# Mutational analysis of a minibinder against the Prop effector

The target is the Prop effector of Enterobacteriaceae.

Target sequence: MTKRQRKNRKRINRLVEHWPELFNREKPQPLKVEIPDDLIQAIAIRELAFSAGALRAAVASYVQSPRYYRALMAGGARYDLKGQPCGEMTPQEQKEAETRLMVLNDRQKARKPR

Starting binder sequence: QFTPEERRMLYNFMWWIFGGMPPPNDPNPPPPPPPPPPDDDDDDDGDDFEAEIAAMLPSMSPYARRAYRLYRRYLRRL

Computed backbone of the complex, before any changes:
Amino acid sequence: MTKRQRKNRKRINRLVEHWPELFNREKPQPLKVEIPDDLIQAIAIRELAFSAGALRAAVASYVQSPRYYRALMAGGARYDLKGQPCGEMTPQEQKEAETRLMVLNDRQKARKPR
Amino acid sequence: QFTPEERRMLYNFMWWIFGGMPPPNDPNPPPPPPPPPPDDDDDDDGDDFEAEIAAMLPSMSPYARRAYRLYRRYLRRL
């Protein structure tokens, strides 16, 4: 496992620790469209030691992953911080997720270990 | 305190920063900013995130700069 993969795992684990009803490393679900707002508010209300930069890095690691893109491609509902369905994926969003996954896979094939 | 249009711009900007999927129903989304380069050294916990976003201002479109101002207003109200 690469150094970057270890950092991404740690970042995602912080999300799962604080919001286990939504975030799941092995089986991610499409996130509510307004989830960045909900996260920022939850951190402020609960007075969590979770900086805006750390939150950005954690969410980026989660949503820019092959598992997340595959979850979007499968379609279905979007989920809120309590794990409740709150919206639906559109066919256009599923197509965009497929494109993102293809780009990510192409970058992975071009990379060499450091 | 935000109009529905302003909320759409705000959420699109947040997802844009995260490199995620833009929200639906934005007919004219800004181009994504370049992602910050991955740091293979130890992470500094992202404490300079707001400075990183501010450093991207010269490369932002007028639409993206307006969304950034809404984002800053939102953070101040928390």

All structures and outcomes described here are computed predictions that have not been verified by measurement.

## 1. Candidate L78V

In terms of predicted binding, L78V leaves the binder on par with the starting design. The binder's C-terminal residue lies against target I40 as either leucine or valine, so the shorter hydrophobic side chain appears sufficient. The starting design is retained.

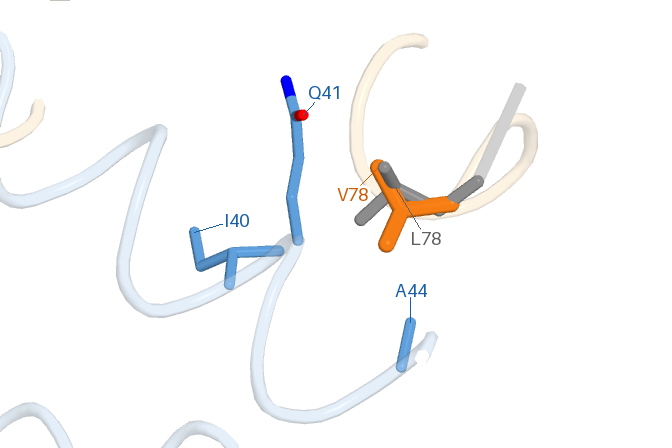
L78V beside target I40, Q41 and A44, with the old side chain in gray, the new one in orange and target residues in blue. Throughout, dashed lines are the polar contacts of just the one model drawn; the text follows the consensus of the predictions, so the two can differ.

## 2. Candidate W15F/G19N/Y74Q

Put simply, W15F/G19N/Y74Q is expected to make the binder stick less tightly than the starting design. Originally, W15 in helix 1 contacts target L31, I35, P36 and V63 and hydrogen-bonds to the V33 backbone. The binder's G19 backbone bonds to target R100, and its Y74 engages target D37 and I40. The candidate cannot be placed reliably and is dropped. Phenylalanine lacks tryptophan's hydrogen-bond donor, but any of the three mutations could be responsible.

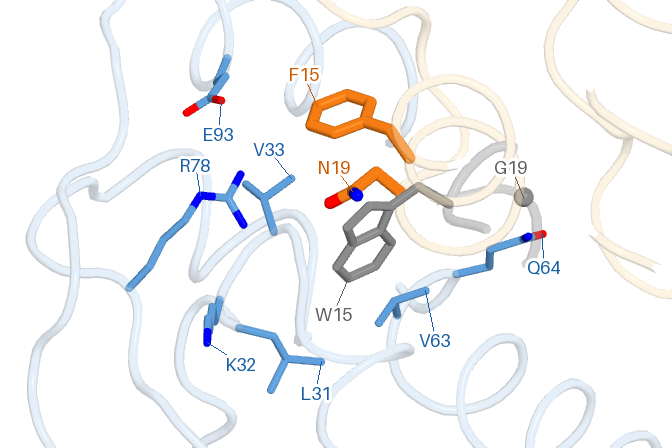
W15F and G19N with target residues including L31, V33, V63 and Q64.

## 3. Candidate I17D/Y74F

The I17D/Y74F variant is predicted to be a weaker binder than the starting design. Aspartate replaces a helix 1 isoleucine that rests on target R56, while phenylalanine removes the hydroxyl through which helix 3 can bond to target D37. Either loss could matter, but no dependable bound structure emerges to distinguish them. Neither mutation is kept.

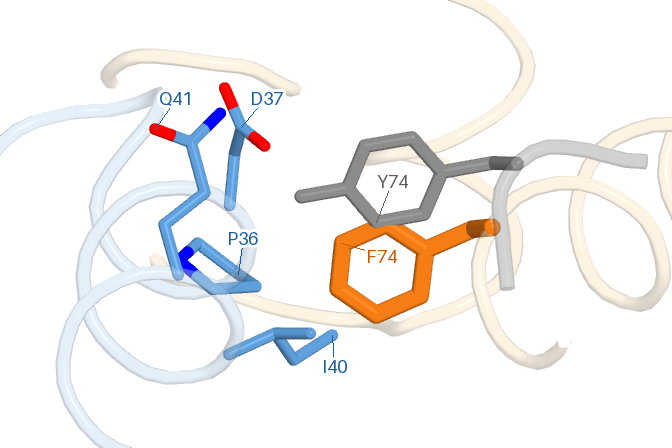
Y74F, overlaid on the earlier pose, with target P36, D37, I40 and Q41.

## 4. Candidate P35M

P35M is modelled as probably tighter than the starting design. This loop proline has no persistent target contact, and methionine only grazes target R56. The binder shifts, however: its Y11, M14 and F18 gain packing against target V33, D37 and I40, respectively, while its Y11, W15 and F18 lose target D37, L31 and P36. The benefit may be indirect, perhaps from a less constrained loop. P35M is carried forward.

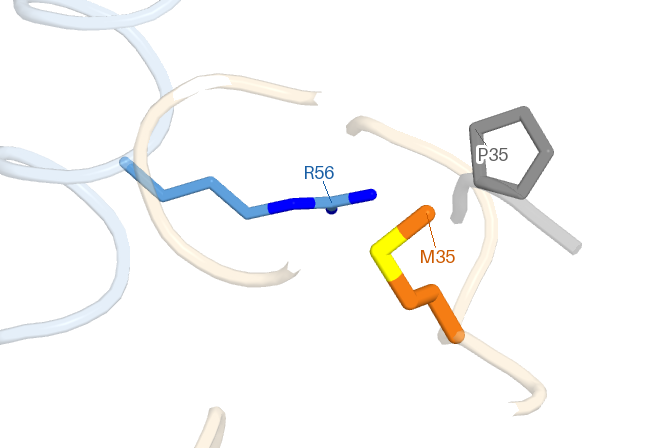
P35M near target R56, with the old binder overlaid on the new pose.

## 5. Candidate I17L/D45S/F49N

As regards predicted binding, I17L/D45S/F49N makes the binder far inferior to the best design so far. Beforehand, binder I17 makes a backbone hydrogen bond with target R56, D45 forms a salt bridge with target R11, and F49 in helix 2 covers target A52, G53 and R56. Removing a charge and an aromatic surface together is a plausible cause, although the candidate's placement is too uncertain to confirm it. It is discarded.

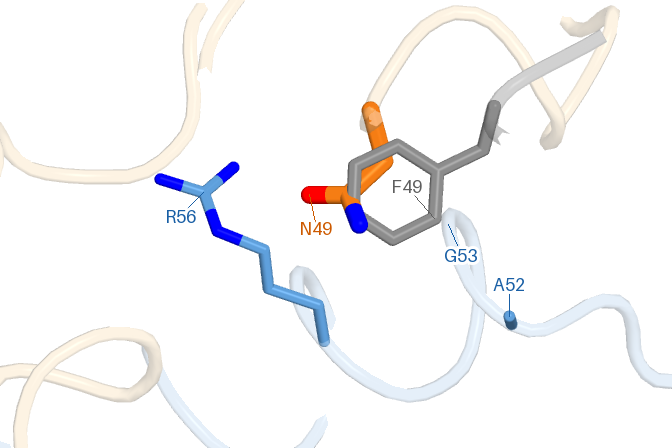
F49N with target A52, G53 and R56.

## 6. Candidate Y11R/G46D

Y11R/G46D is expected to loosen the binder's hold relative to the best design so far. In helix 1, arginine preserves the tyrosine's packing against target V33 but loses its hydrogen bond to that backbone. Binder D46 gains a backbone bond with target G53, yet the pose moves and binder F18 loses contact with target A52 and A60. These losses apparently outweigh the gains, and the pair is set aside.

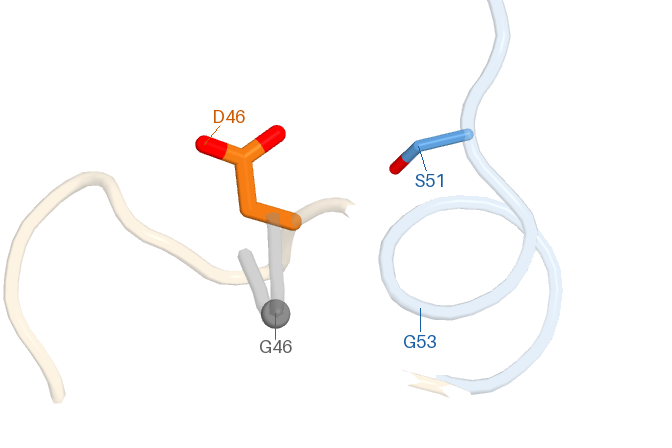
G46D with target S51 and G53.

## 7. Candidate G19L/E50F

The G19L/E50F variant is computed to be a far weaker binder than the best design so far. Binder G19, just beyond helix 1, bonds through its backbone to target Q64, whereas E50 in helix 2 only brushes target A52. The candidate has no reliable binding mode and is rejected. Leucine may crowd a turn suited to glycine, though E50F could also contribute.

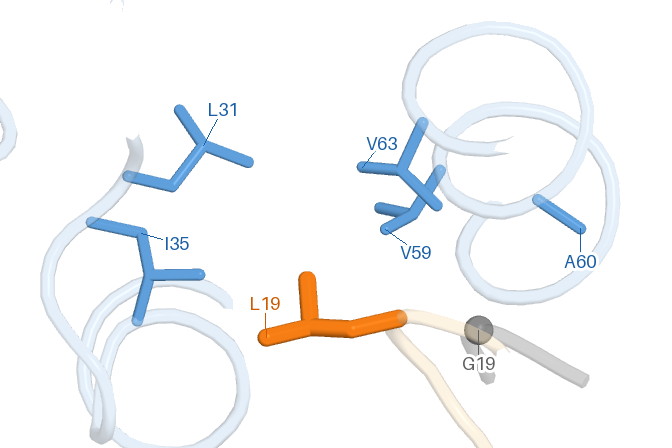
G19L with target L31, I35, V59, A60 and V63.

## 8. Candidate N25Y

N25Y is modelled as probably looser than the best design so far. The loop asparagine rests against target V33, but tyrosine finds no lasting partner, so its larger surface seems to go unused. Binder M21 gains target L72 and E96, while binder Y11 loses its packing on target V33 and binder F18 exchanges target A52 and A60 for P36. Asparagine is retained.

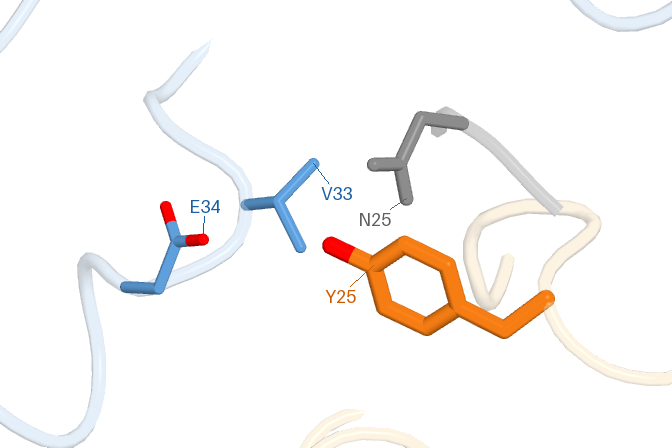
N25Y near target V33 and E34, with the old binder overlaid on the new pose.

## 9. Candidate Y11P/L78S

In predicted binding, Y11P/L78S leaves the binder far inferior to the best design so far. Binder Y11 packs and hydrogen-bonds at target V33, and binder L78 lies against target A44. Proline removes the aromatic ring and may distort helix 1, while serine gives up hydrophobic surface. Without a trustworthy bound structure, both explanations remain inferences. The pair is dropped.

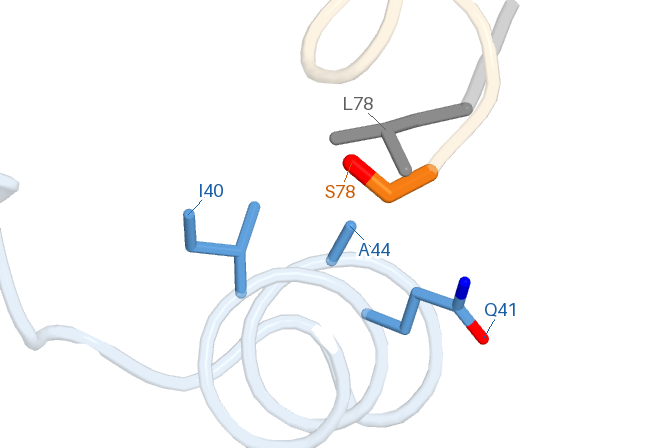
L78S, overlaid on the earlier pose, with target I40, Q41 and A44.

## 10. Candidate D41N

Put simply, D41N is predicted to leave the binder sticking about as tightly as the best design so far. In the binder's acidic loop, D41 makes a salt bridge and a backbone hydrogen bond with target K7, whereas asparagine only skims target K7 and R11. This charge seems dispensable, perhaps because neighbouring aspartates compensate. The mutation is not adopted.

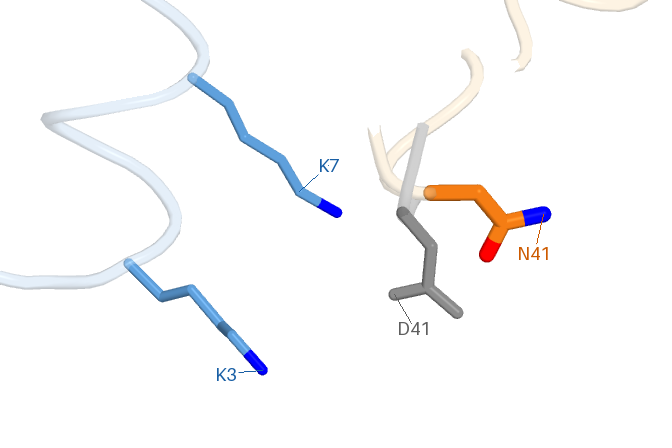
D41N with target K3 and K7.

## 11. Candidate G19M

The G19M variant is predicted to be a far weaker binder than the best design so far. Where glycine offers a backbone hydrogen bond to target Q64, methionine yields no well-defined complex. This single mutation suggests that the turn after helix 1 needs glycine's small size or conformational freedom, consistent with the candidates containing G19N and G19L. Glycine stays.

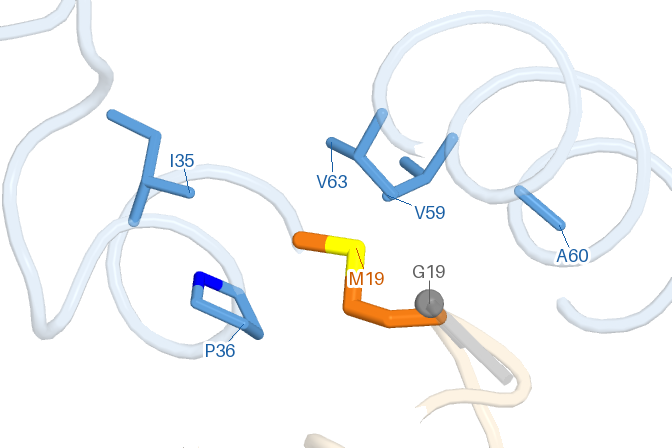
G19M, overlaid on the earlier pose, with target I35, P36, V59, A60 and V63.

## 12. Candidate D42E/G46D

D42E/G46D is computed to be probably tighter than the best design so far. Binder position 42 goes from a glancing contact with target K7 to a backbone hydrogen bond, while position 46 loses its faint contacts with target S51 and G53. Binder M35 and P38 also settle against target R56 and A57, respectively. The loop may be better seated overall, although neither mutation can be credited alone. Both are carried forward.

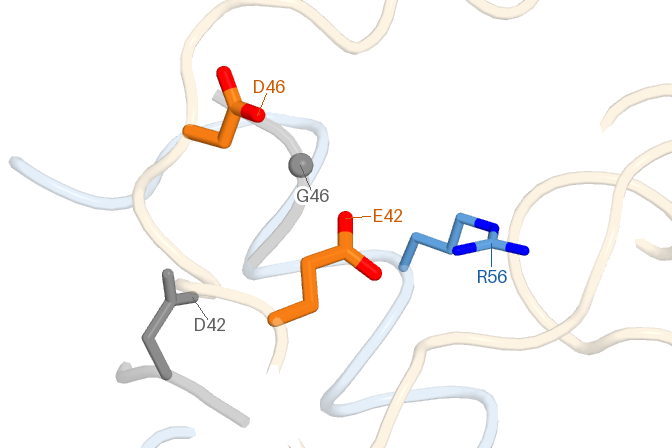
D42E/G46D and target R56, with the old binder overlaid on the new pose.

## 13. Candidate W15V/P24Q/P38W

In terms of modelled binding, W15V/P24Q/P38W makes the binder inferior to the best design so far. Valine touches target V33 and E34 but lacks tryptophan's hydrogen bond and its reach to I35, P36 and V63. The two loop prolines, previously against target V33 and R78 and against R56 and A57, give way to residues with only marginal contacts, and the pose shifts. Lost packing at any of these sites could explain the decline. None of the mutations is kept.

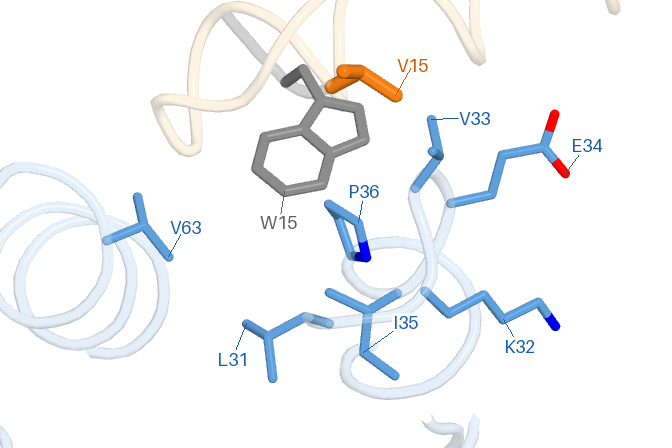
W15V with target L31 through P36 and V63.

## 14. Candidate M21P/P24A/E52R

M21P/P24A/E52R is expected to make the binder stick far more tightly than the best design so far. Binder M21 contacts target V63 and R100, whereas proline nestles among Y68, Y69, L72 and R100, a setting suited to its compact nonpolar ring. Binder position 24 moves from target V33 and R78 to Q92 and E93, gaining a backbone hydrogen bond to E93, plausibly because alanine has the amide hydrogen that proline lacks.

In helix 2, R52 replaces an unengaged glutamate and brings a like charge near target R56, which does not explain an improvement. The individual contributions are unresolved, and all three mutations are carried forward.

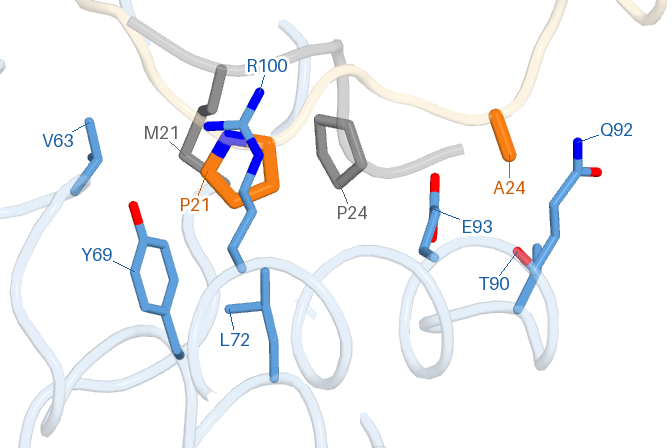
M21P and P24A near target residues including Y69, L72, Q92, E93 and R100, with the old binder overlaid on the new pose.

## 15. Candidate F18M/P22D/D47P

The F18M/P22D/D47P variant is modelled as a far weaker binder than the best design so far. At the end of helix 1, methionine keeps target P36 and V59 and adds L55, but loses R56 and the backbone bond to Q64. P22D gives up packing against target E96, which aspartate might repel, and D47P removes a salt bridge to target R56. Binder G19 and G20 also lose their bonds to target R100. No single cause stands out, and the candidate is discarded.

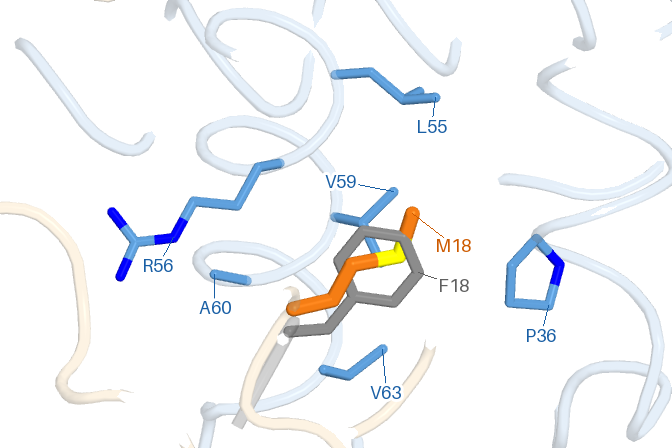
F18M with target P36, L55, R56, V59, A60 and V63.

## 16. Candidate Y11R

Y11R is predicted to be much looser in binding than the best design so far. Tyrosine lies against target E34 and D37, but arginine, despite its complementary charge, forms no salt bridge with either and rests on V33 instead. Further away, binder A24 loses its packing against target Q92 and E93. The aromatic ring seems to help position the binder, which also fits the results for Y11R/G46D and Y11P/L78S. Tyrosine is retained.

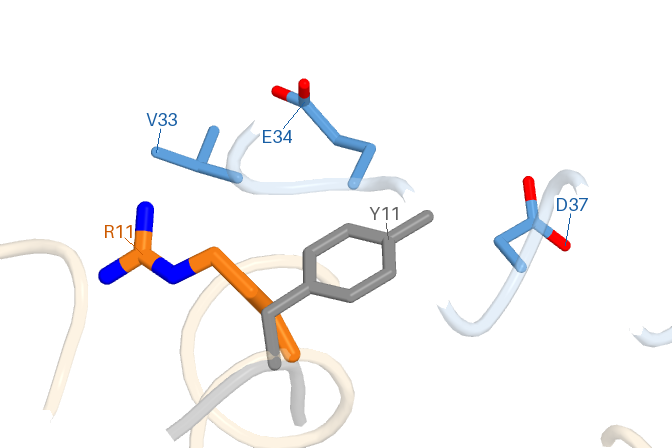
Y11R with target V33, E34 and D37.

## 17. Candidate F49H

In computed binding, F49H makes the binder inferior to the best design so far. Histidine covers the same target residues as phenylalanine, A52, G53 and R56, so the local contacts do not explain the difference. Its smaller, more polar ring may suit this patch less well, and salt bridges from binder D40 to target R11 and from binder D47 to target R56 disappear. Phenylalanine stays.

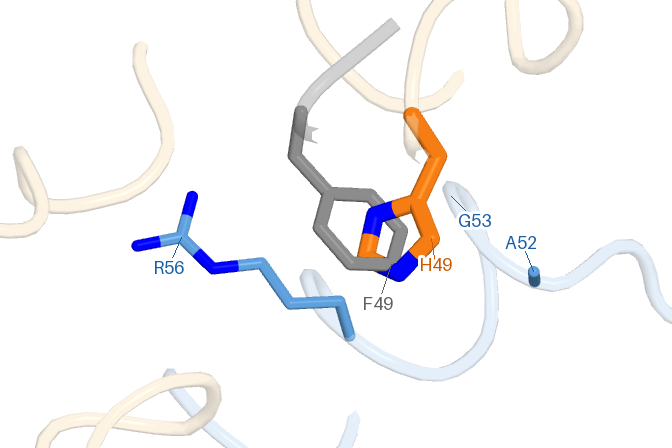
F49H with target A52, G53 and R56.

## 18. Candidate P21M/E42D

Put simply, P21M/E42D is predicted to make the binder stick far less tightly than the best design so far. Both mutations restore starting residues. Methionine keeps target L72 and R100 but trades Y68 and Y69 for E93, E96 and A97, while binder position 42 loses its backbone bond to target K7. The bonds from binder F18 to target Q64 and from binder G19 to target R100 also vanish. Proline may organize this turn, although its effect is not isolated. Neither reversion is adopted.

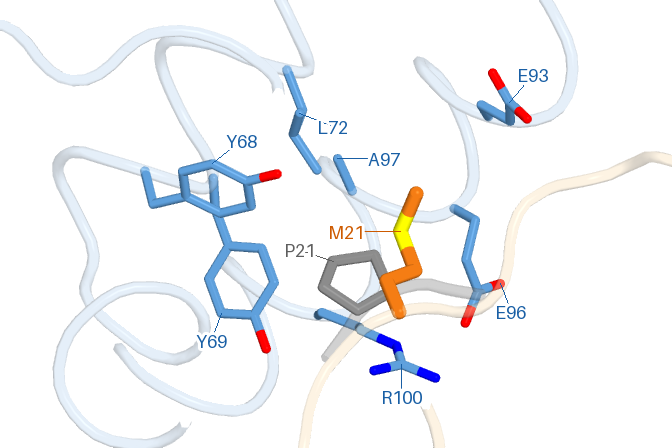
P21M with target Y68, Y69, L72, E93, E96, A97 and R100.

## The resulting design and what the predictions favor

The best design overall is candidate 14, which carries M21P/P24A/P35M/D42E/G46D/E52R and is predicted to bind far better than the starting design.

Final binder sequence: QFTPEERRMLYNFMWWIFGGPPPANDPNPPPPPPMPPPDDDEDDDDDDFEARIAAMLPSMSPYARRAYRLYRRYLRRL

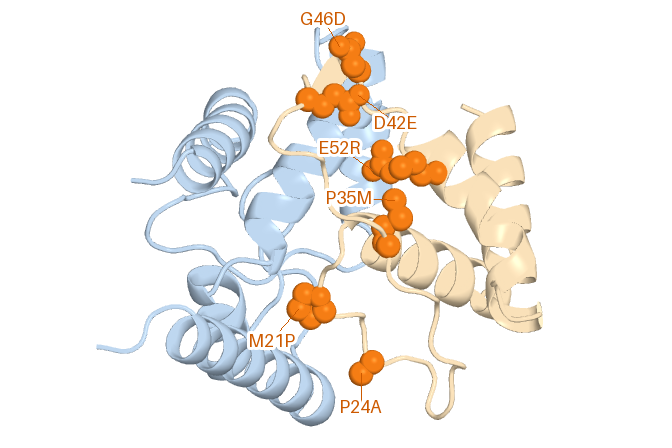
The whole final complex, with the target in pale blue, the binder in pale orange and side chains that differ from the start as orange spheres.

The predictions favor an aromatic face on binder helix 1, with Y11 against target E34 and D37, W15 against target L31, V33 and V63, and F18 against target P36, R56 and V59. Of these, only Y11 is tested alone. In the following loop, they favor glycine at 19, whose backbone joins that of G20 in bonding to target R100. They also favor the combination that places proline at 21 against target Y68, Y69 and L72 and alanine at 24 beside target E93.

Around target R56, the preferred binder offers nonpolar surface from methionine at 35 and phenylalanine at 49. Its acidic loop complements target R4, K7 and R11, although the charge at binder position 41 appears dispensable. Binder Y74 and a hydrophobic residue at 78, either leucine or valine, cover target I40.

The predictions argue against bulky side chains at binder position 19, arginine or proline at 11, tyrosine at 25 and polar replacements at 49. Less directly, they argue against giving up the large aromatic rings at 15 and 18.